An aspartate in the middle of an acidic loop marked the antibody's site on this target, an IPExxxVDY family protein from a Flavobacteriales bacterium. All structures and binding effects described here came from computation rather than measurement.

Target sequence: MAKKKILTLDTGFDFILIGISSPLKDYRLCWAINKQCDLKLEREDDLEIWPSGQVASISFSFYTFEDLEDHATFHVIANKSREGWLVAEAREADYFLMIKGHMPRKSLTALISNLKAIPNVLTAYEIDPNKLKSAHNLLI

Starting antibody Fv: VH: QVQLKQSGPGLVQPGGSLSITCTVSGFPLSKRYVHWVRQSPGKGLEWLGVIEKNGNTGYNTPFTSRLSINKDNSKSQVFFKMNSLQSNDTAIYYCARGLQFKPGVMSYWGQGTLVTVSA VL: DIQMTQSPVILSVSPGERVSFSCRASQSIDKDLHWYQQRTNGSPRLLIKYASILQSGIPSRFSGSGSGTDFTLSINSVESEDIADYYCQQSDSFPLTFGAGTKLELK

The two are predicted to dock like this:
């Protein structure tokens, strides 16, 4: 490995991002995820952004599970709103599942497989947040 | 709350078989790994094997020929069976639950089952 | 198999003293190192996971540090209830392996 990226490691995105394509409403999707993946996602106040040049905020539904046992935090976040996109570069995702904390590769693979097994989840896939220009909207 | 309860102590003659039932509560057995670990004066804590969420098993190499772990998810029971016991198999045997996403971390342990192999 | 070496074998301390337990892995295990407490006649109890993360319900006087091959468990002010054996365990690779333990006793 060439020079260590010490500054970028300290300031980079330190979460796992999964895109989910599904026509399900947020509360239906989260209930299904809780059942299939044994999580306890709960609705929180919406995530709001203020797009450049706009006065009004755009709101996106936001769910959280803080898993103290596995020392990880899970968020489900809507990517689409009537007024715009949370991350426009990832239009194929209707929702994100964000994971803060360590997740072994085998466990992540199994989690994505479980997401795909939910009825009316069309696909789920890992996204590299460092390749997204709008990823700062996910710094929560 | 999460509990693992093990069947009581055993006295086994040399060459005999050991069976221990670990009954779990507070979590669905289909969603967690369950490990077996023994503790003896000679070898300390020794990992024996694991049964995974889907029923697949992994055994520590020295035990592959004589150890069998099974489960019944509907009864919340894990079954440990070991054959051909000798005196150096005298130990306290534990079942322990792994974490959901980090299964090698054993967060909850049974009370232990003392197994004595008479000379 | 990854060997886990604990030192010392016995720690004798007075109440209120700070104590440290050492664990060394035979190869790098990153932070996949966990600490257990076992009181006389008790089952192992998870204290610290992933080198430094305190398990829920464990007193804050316990802490852990380290990465790679060298790990430390510390108690910043020993209490009488801390009399126990302490074990490290790696989960980087199967088979899962434990150290031989360090016995903590009070003077």

HC and LC denote the antibody's heavy and light chains, numbered sequentially along each chain rather than by an antibody convention. The aspartate, target D70, lay between E69 and H71 and was contacted by CDR-H3. Target D38, in a neighbouring loop, faced CDR-H1. The starting design served as the first lead.

## Variant 1: CDR-H1 and CDR-H3

HC R32I + HC Y108F lowered predicted affinity. HC R32 had formed salt bridges with target D38 and E69, whereas isoleucine found no lasting partner. HC Y108 had only grazed target E69, and phenylalanine made no stable contact either.

New salt bridges from HC K53 to target D38 and HC K102 to target D70 did not compensate. Removing a polar partner from the acidic patch was the likelier cause, though the mutations were not separated. The starting design remained the current lead.

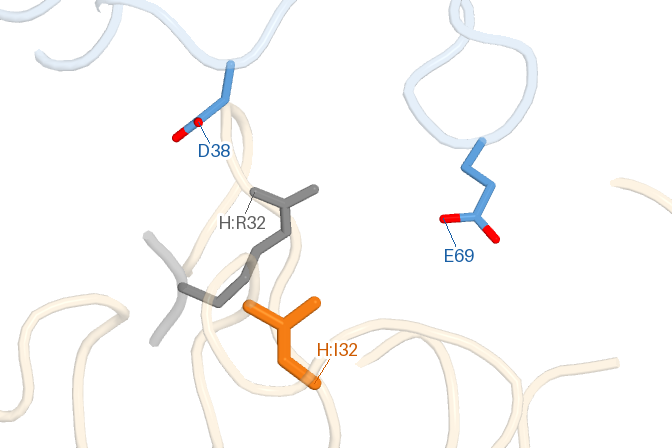
HC R32I beside target D38 and E69, with the old side chain in gray, the new one in orange and target residues in blue. Here and below, any dashes link polar atoms that lie close in one sampled model; the text follows the consensus of the predictions, so the two can differ.

## Variant 2: CDR-H3 and the LC framework

With HC K102R + LC K49A, predicted affinity was lower. Arginine kept the lysine's backbone hydrogen bonds and its packing against target H102 and P104, and added a salt bridge to target D70. Alanine, however, could not replace the hydrogen bond from LC K49 to the backbone of target E69. That loss may have outweighed the gain, and neither mutation was kept.

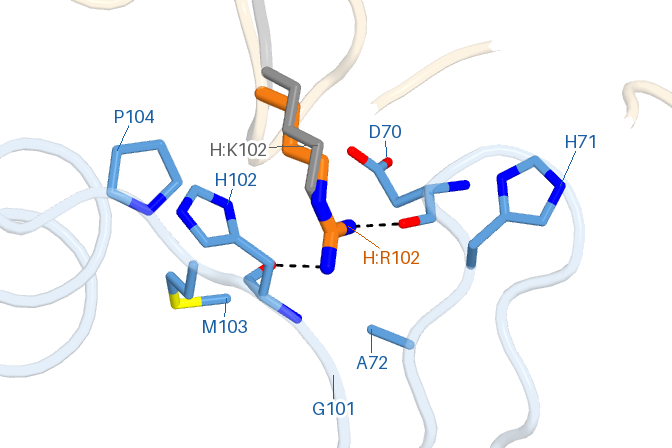
HC K102R with target residues including D70, H102 and P104.

## Variant 3: CDR-H1 and CDR-L2

Predicted affinity was far lower for HC K31Y + LC Y50G. HC K31 had hydrogen-bonded to the backbone of target K35 and rested against D38, while LC Y50 had brushed target H102. The variant could not be placed reliably on the target, so its new contacts were unknown. Losing a positive charge near an aspartate, or emptying the space a ring had filled, could have been responsible. Both mutations were dropped.

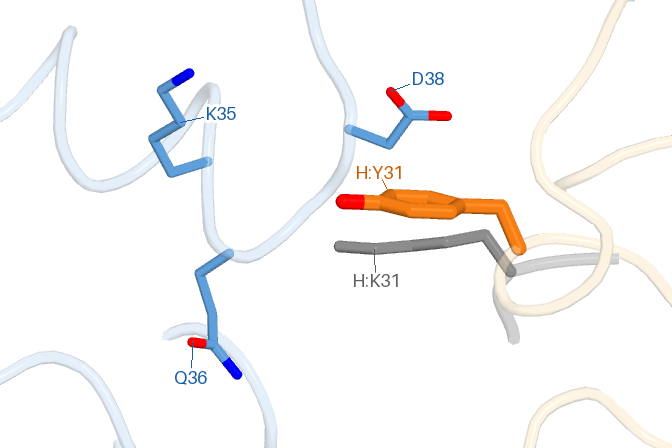
HC K31Y near target K35, Q36 and D38.

## Variant 4: Aspartates in CDR-H3

HC F101D + HC S107D gave much lower predicted affinity. HC F101 had nestled among target L39, D70, F74, M103 and S107, and HC S107 had sat at the edge of target E69. No dependable binding mode emerged. One aspartate replaced a ring in a largely hydrophobic pocket and the other faced a like charge, so either was plausibly costly. The current lead stood.

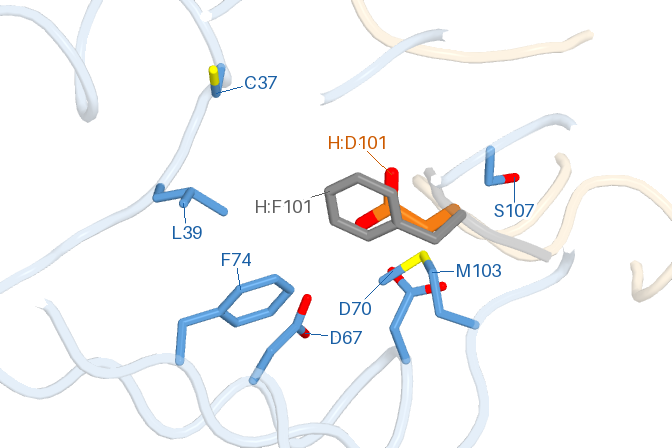
HC F101D, overlaid on the earlier design's pose, with target residues including L39, D70, F74 and M103.

## Variant 5: CDR-H3 position 102

HC K102H raised predicted affinity. Like lysine, histidine packed against target H102 and P104 and hydrogen-bonded to the backbone of target H102. It also packed against target D70 and hydrogen-bonded to its side chain, where lysine had reached the backbone. A compact ring offering both a flat face and polar nitrogens apparently suited this spot better than a flexible charged chain. This variant became the current lead.

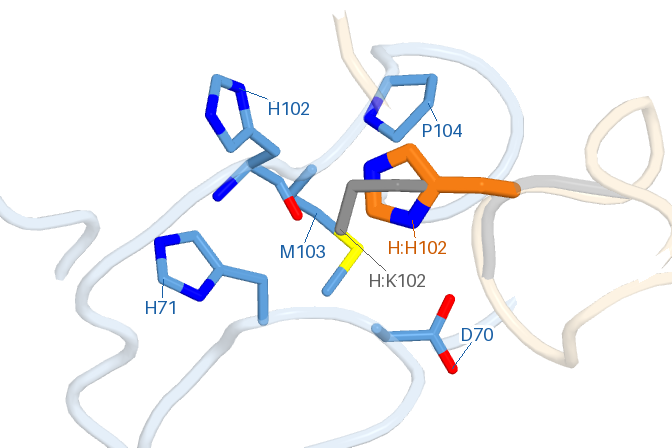
HC K102H with target residues including D70, H102 and P104.

## Variant 6: CDR-L3

LC D92Y left predicted affinity essentially unchanged. Neither aspartate nor tyrosine held a contact with the target, which probably explained the indifference. LC Y50 settled against target H102 without evident benefit, and the mutation was not retained.

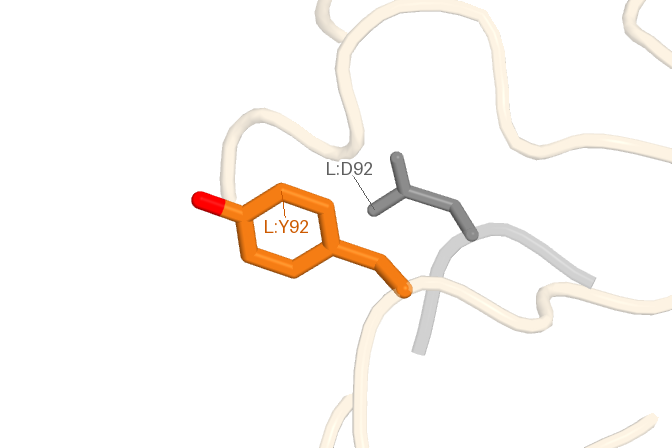
LC D92Y, with no target residue close enough to be shown.

## Variant 7: CDR-H3 and CDR-L1

For HC P103Y + LC D30S, predicted affinity was higher. The proline had scarcely reached target S107, but tyrosine lay against target P104 and K106, surfaces that can suit an aromatic ring. LC position 30 stayed out of contact.

Elsewhere, HC E52 gained a salt bridge with target K106, and LC Y50 packed against target D70. The broader interface offered a plausible explanation, although neither mutation was tested alone. Both entered the current lead.

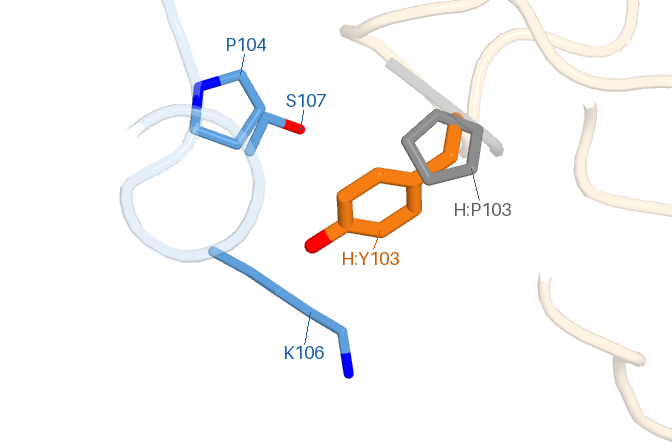
HC P103Y beside target P104, K106 and S107.

## Variant 8: CDR-H3 and CDR-L2

HC L99H + LC Y50R sent predicted affinity far lower. HC L99 had packed against target E69 and D70, and LC Y50 against target D70 and H71. The variant had no trustworthy pose to inspect. More polar or positive residues might seem natural beside an acidic loop, but the original packing may have mattered more. The current lead was kept.

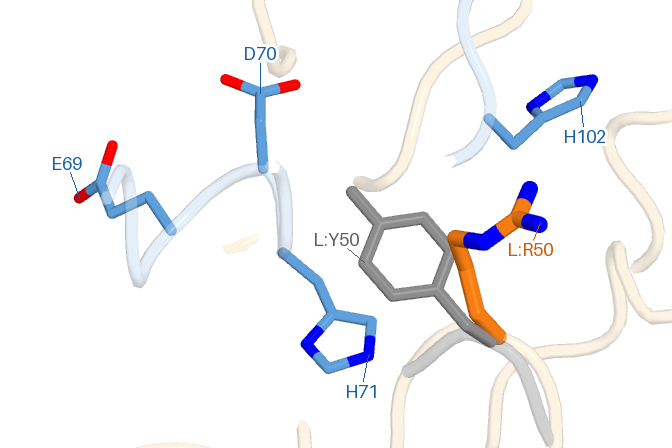
LC Y50R, overlaid on the earlier design's pose, near target E69, D70, H71 and H102.

## Variant 9: CDR-H1, CDR-L1 and CDR-L2

The combination HC K31G + HC R32H + LC D32N + LC I53T had much lower predicted affinity. In the current lead, HC K31 and R32 formed salt bridges with target D38 and E69, respectively. LC I53 leaned on target H71, and LC D32 only skimmed target H102.

The modelled placement was too uncertain to reveal replacement contacts. Giving up charge pairing while shrinking a hydrophobic side chain may have removed too much at once. Nothing was carried forward.

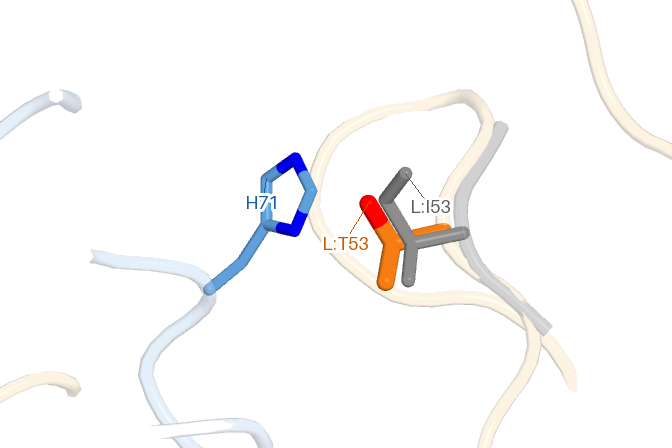
LC I53T, overlaid on the earlier design's pose, beside target H71.

## Variant 10: All three HC CDRs

Predicted affinity was higher with HC R32Y + HC K53S + HC N56D + HC G104E. Position 32 traded its salt bridge with target E69 for packing and a hydrogen bond at target D38. The other mutated positions had no persistent contacts before or after.

HC K31 and R97 also lost their salt bridges. Instead, HC K31 hydrogen-bonded to the backbone of target Q36, HC P28 packed against target D38, and LC Q55 hydrogen-bonded to target E69. Close fit and neutral hydrogen bonds could evidently substitute for charge pairs, though no single mutation could be credited. All four joined the current lead.

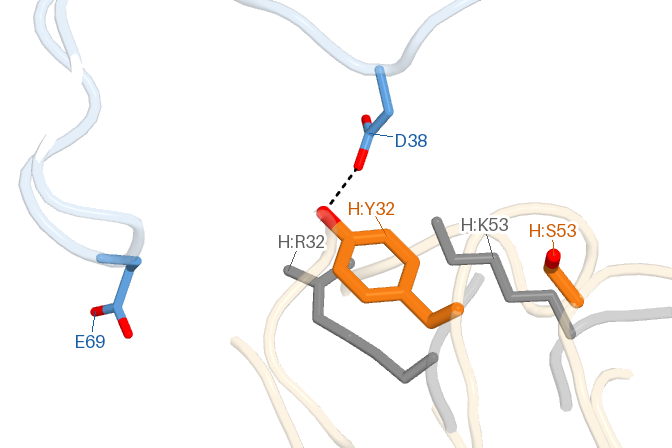
HC R32Y + HC K53S with target D38 and E69.

## Variant 11: Lysines in CDR-H3

HC Q100K + HC H102K made predicted affinity far lower. HC K100 preserved glutamine's hydrogen bonds and added a salt bridge with target D38, but HC P28 and Y32 stopped packing there. HC K102 lost histidine's hydrogen bonds to the side chains of target D70 and H102, along with its packing on P104. The latter changes agreed with variant 5 in favoring histidine, and the pair was discarded.

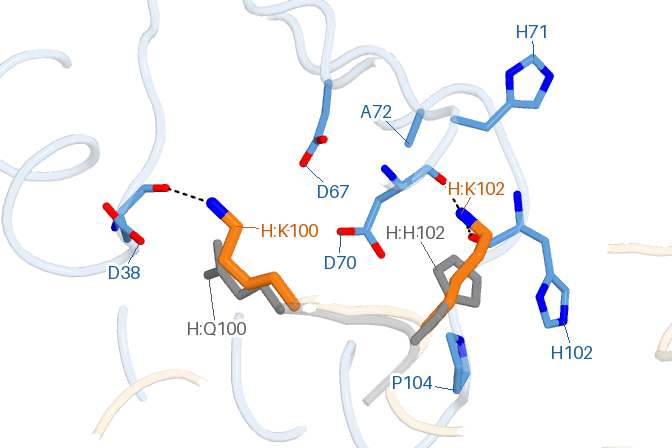
HC Q100K + HC H102K with target residues including D38, D70, H102 and P104.

## Variant 12: CDR-H3 position 101

HC F101I alone produced much lower predicted affinity. Isoleucine retained the backbone hydrogen bonds to target D70 and S107 and still touched target D70, F74 and M103. It no longer packed against target L39 or S107. Hydrophobicity therefore seemed insufficient without the reach and flat shape of phenylalanine, which stayed in the current lead.

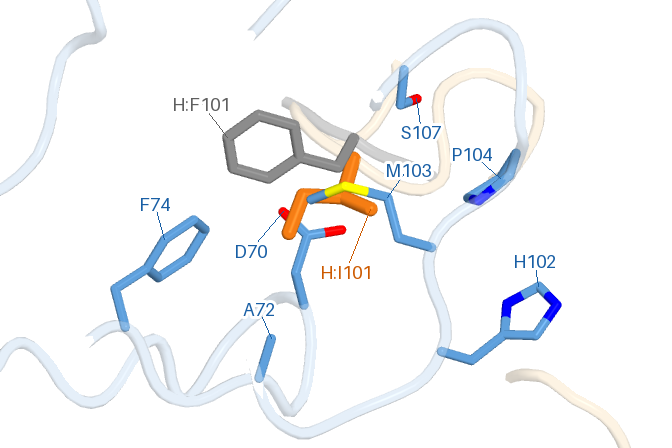
HC F101I with target residues including D70, F74, M103 and S107.

## Variant 13: Across CDR-H3

With HC Q100R + HC F101W + HC H102N + HC S107Y, predicted affinity was far lower. These replaced the glutamine bonded to the backbone of target D38, the pocket phenylalanine, the histidine on target D70 and a peripheral serine. No convincing complex resulted. Tryptophan may have been too bulky, but the other mutations obscured its role. The current lead was unchanged.

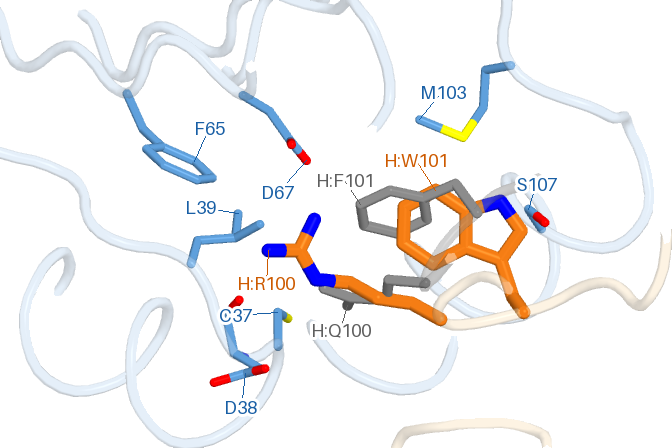
HC Q100R + HC F101W, overlaid on the earlier design's pose, with target residues including D38, L39, M103 and S107.

## Variant 14: CDR-H3 and CDR-L2

HC F101I + LC S56I yielded much lower predicted affinity. LC I56 packed against target L68 and E69, which serine had hardly reached, and HC R97 regained its salt bridge with target E69. Yet HC I101 again missed target L39 and S107, and LC Q55 lost its hydrogen bond to target E69. Extra contacts at the rim apparently could not offset an underfilled pocket, and neither mutation was adopted.

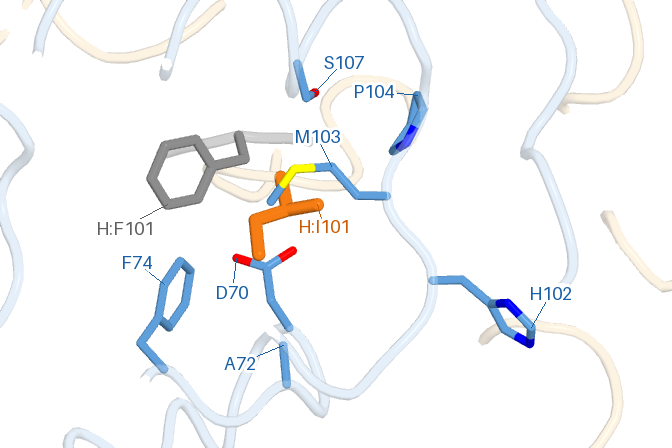
HC F101I among target residues including D70, F74, M103 and S107.

Variant 10 was the best design overall, with a confidently modelled interface and far higher predicted affinity than the start. It carried HC R32Y + K53S + N56D + K102H + P103Y + G104E, together with LC D30S.

Final Fv: VH: QVQLKQSGPGLVQPGGSLSITCTVSGFPLSKYYVHWVRQSPGKGLEWLGVIESNGDTGYNTPFTSRLSINKDNSKSQVFFKMNSLQSNDTAIYYCARGLQFHYEVMSYWGQGTLVTVSA VL: DIQMTQSPVILSVSPGERVSFSCRASQSISKDLHWYQQRTNGSPRLLIKYASILQSGIPSRFSGSGSGTDFTLSINSVESEDIADYYCQQSDSFPLTFGAGTKLELK

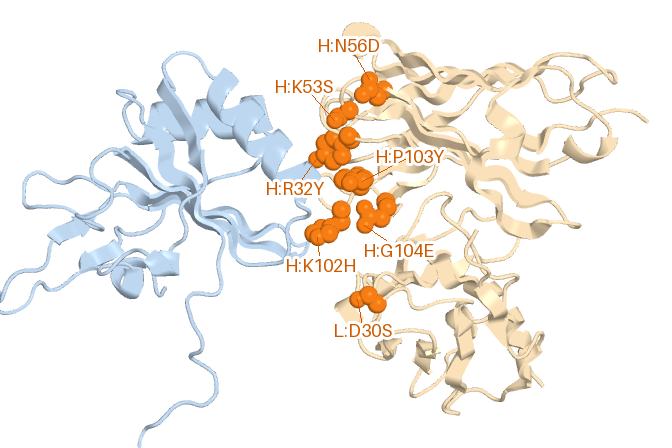
The final complex, with the target in pale blue, the antibody in pale orange and side chains differing from the start as orange spheres.

For this target, the predictions favored an interface centred on CDR-H3. The clearest preferences were phenylalanine at HC 101, filling the pocket lined by target L39, F74 and M103, and histidine at HC 102, packing and hydrogen-bonding at target D70. HC L99 and Q100 supported them with packing and backbone hydrogen bonds.

Less firmly, because mutations came in groups, they favored tyrosine at HC 32 against target D38 and at HC 103, although the latter's contacts did not persist in the final model. The best design also used hydrogen-bonding side chains at HC 31, HC 108, LC 49 and LC 55, a hydrophobic LC I53 against target H71, and an acidic HC E52 opposite target K106.

The predictions argued against smaller or charged replacements for HC F101, against combinations that removed LC Y50, and against adding positive charge simply because the site was acidic.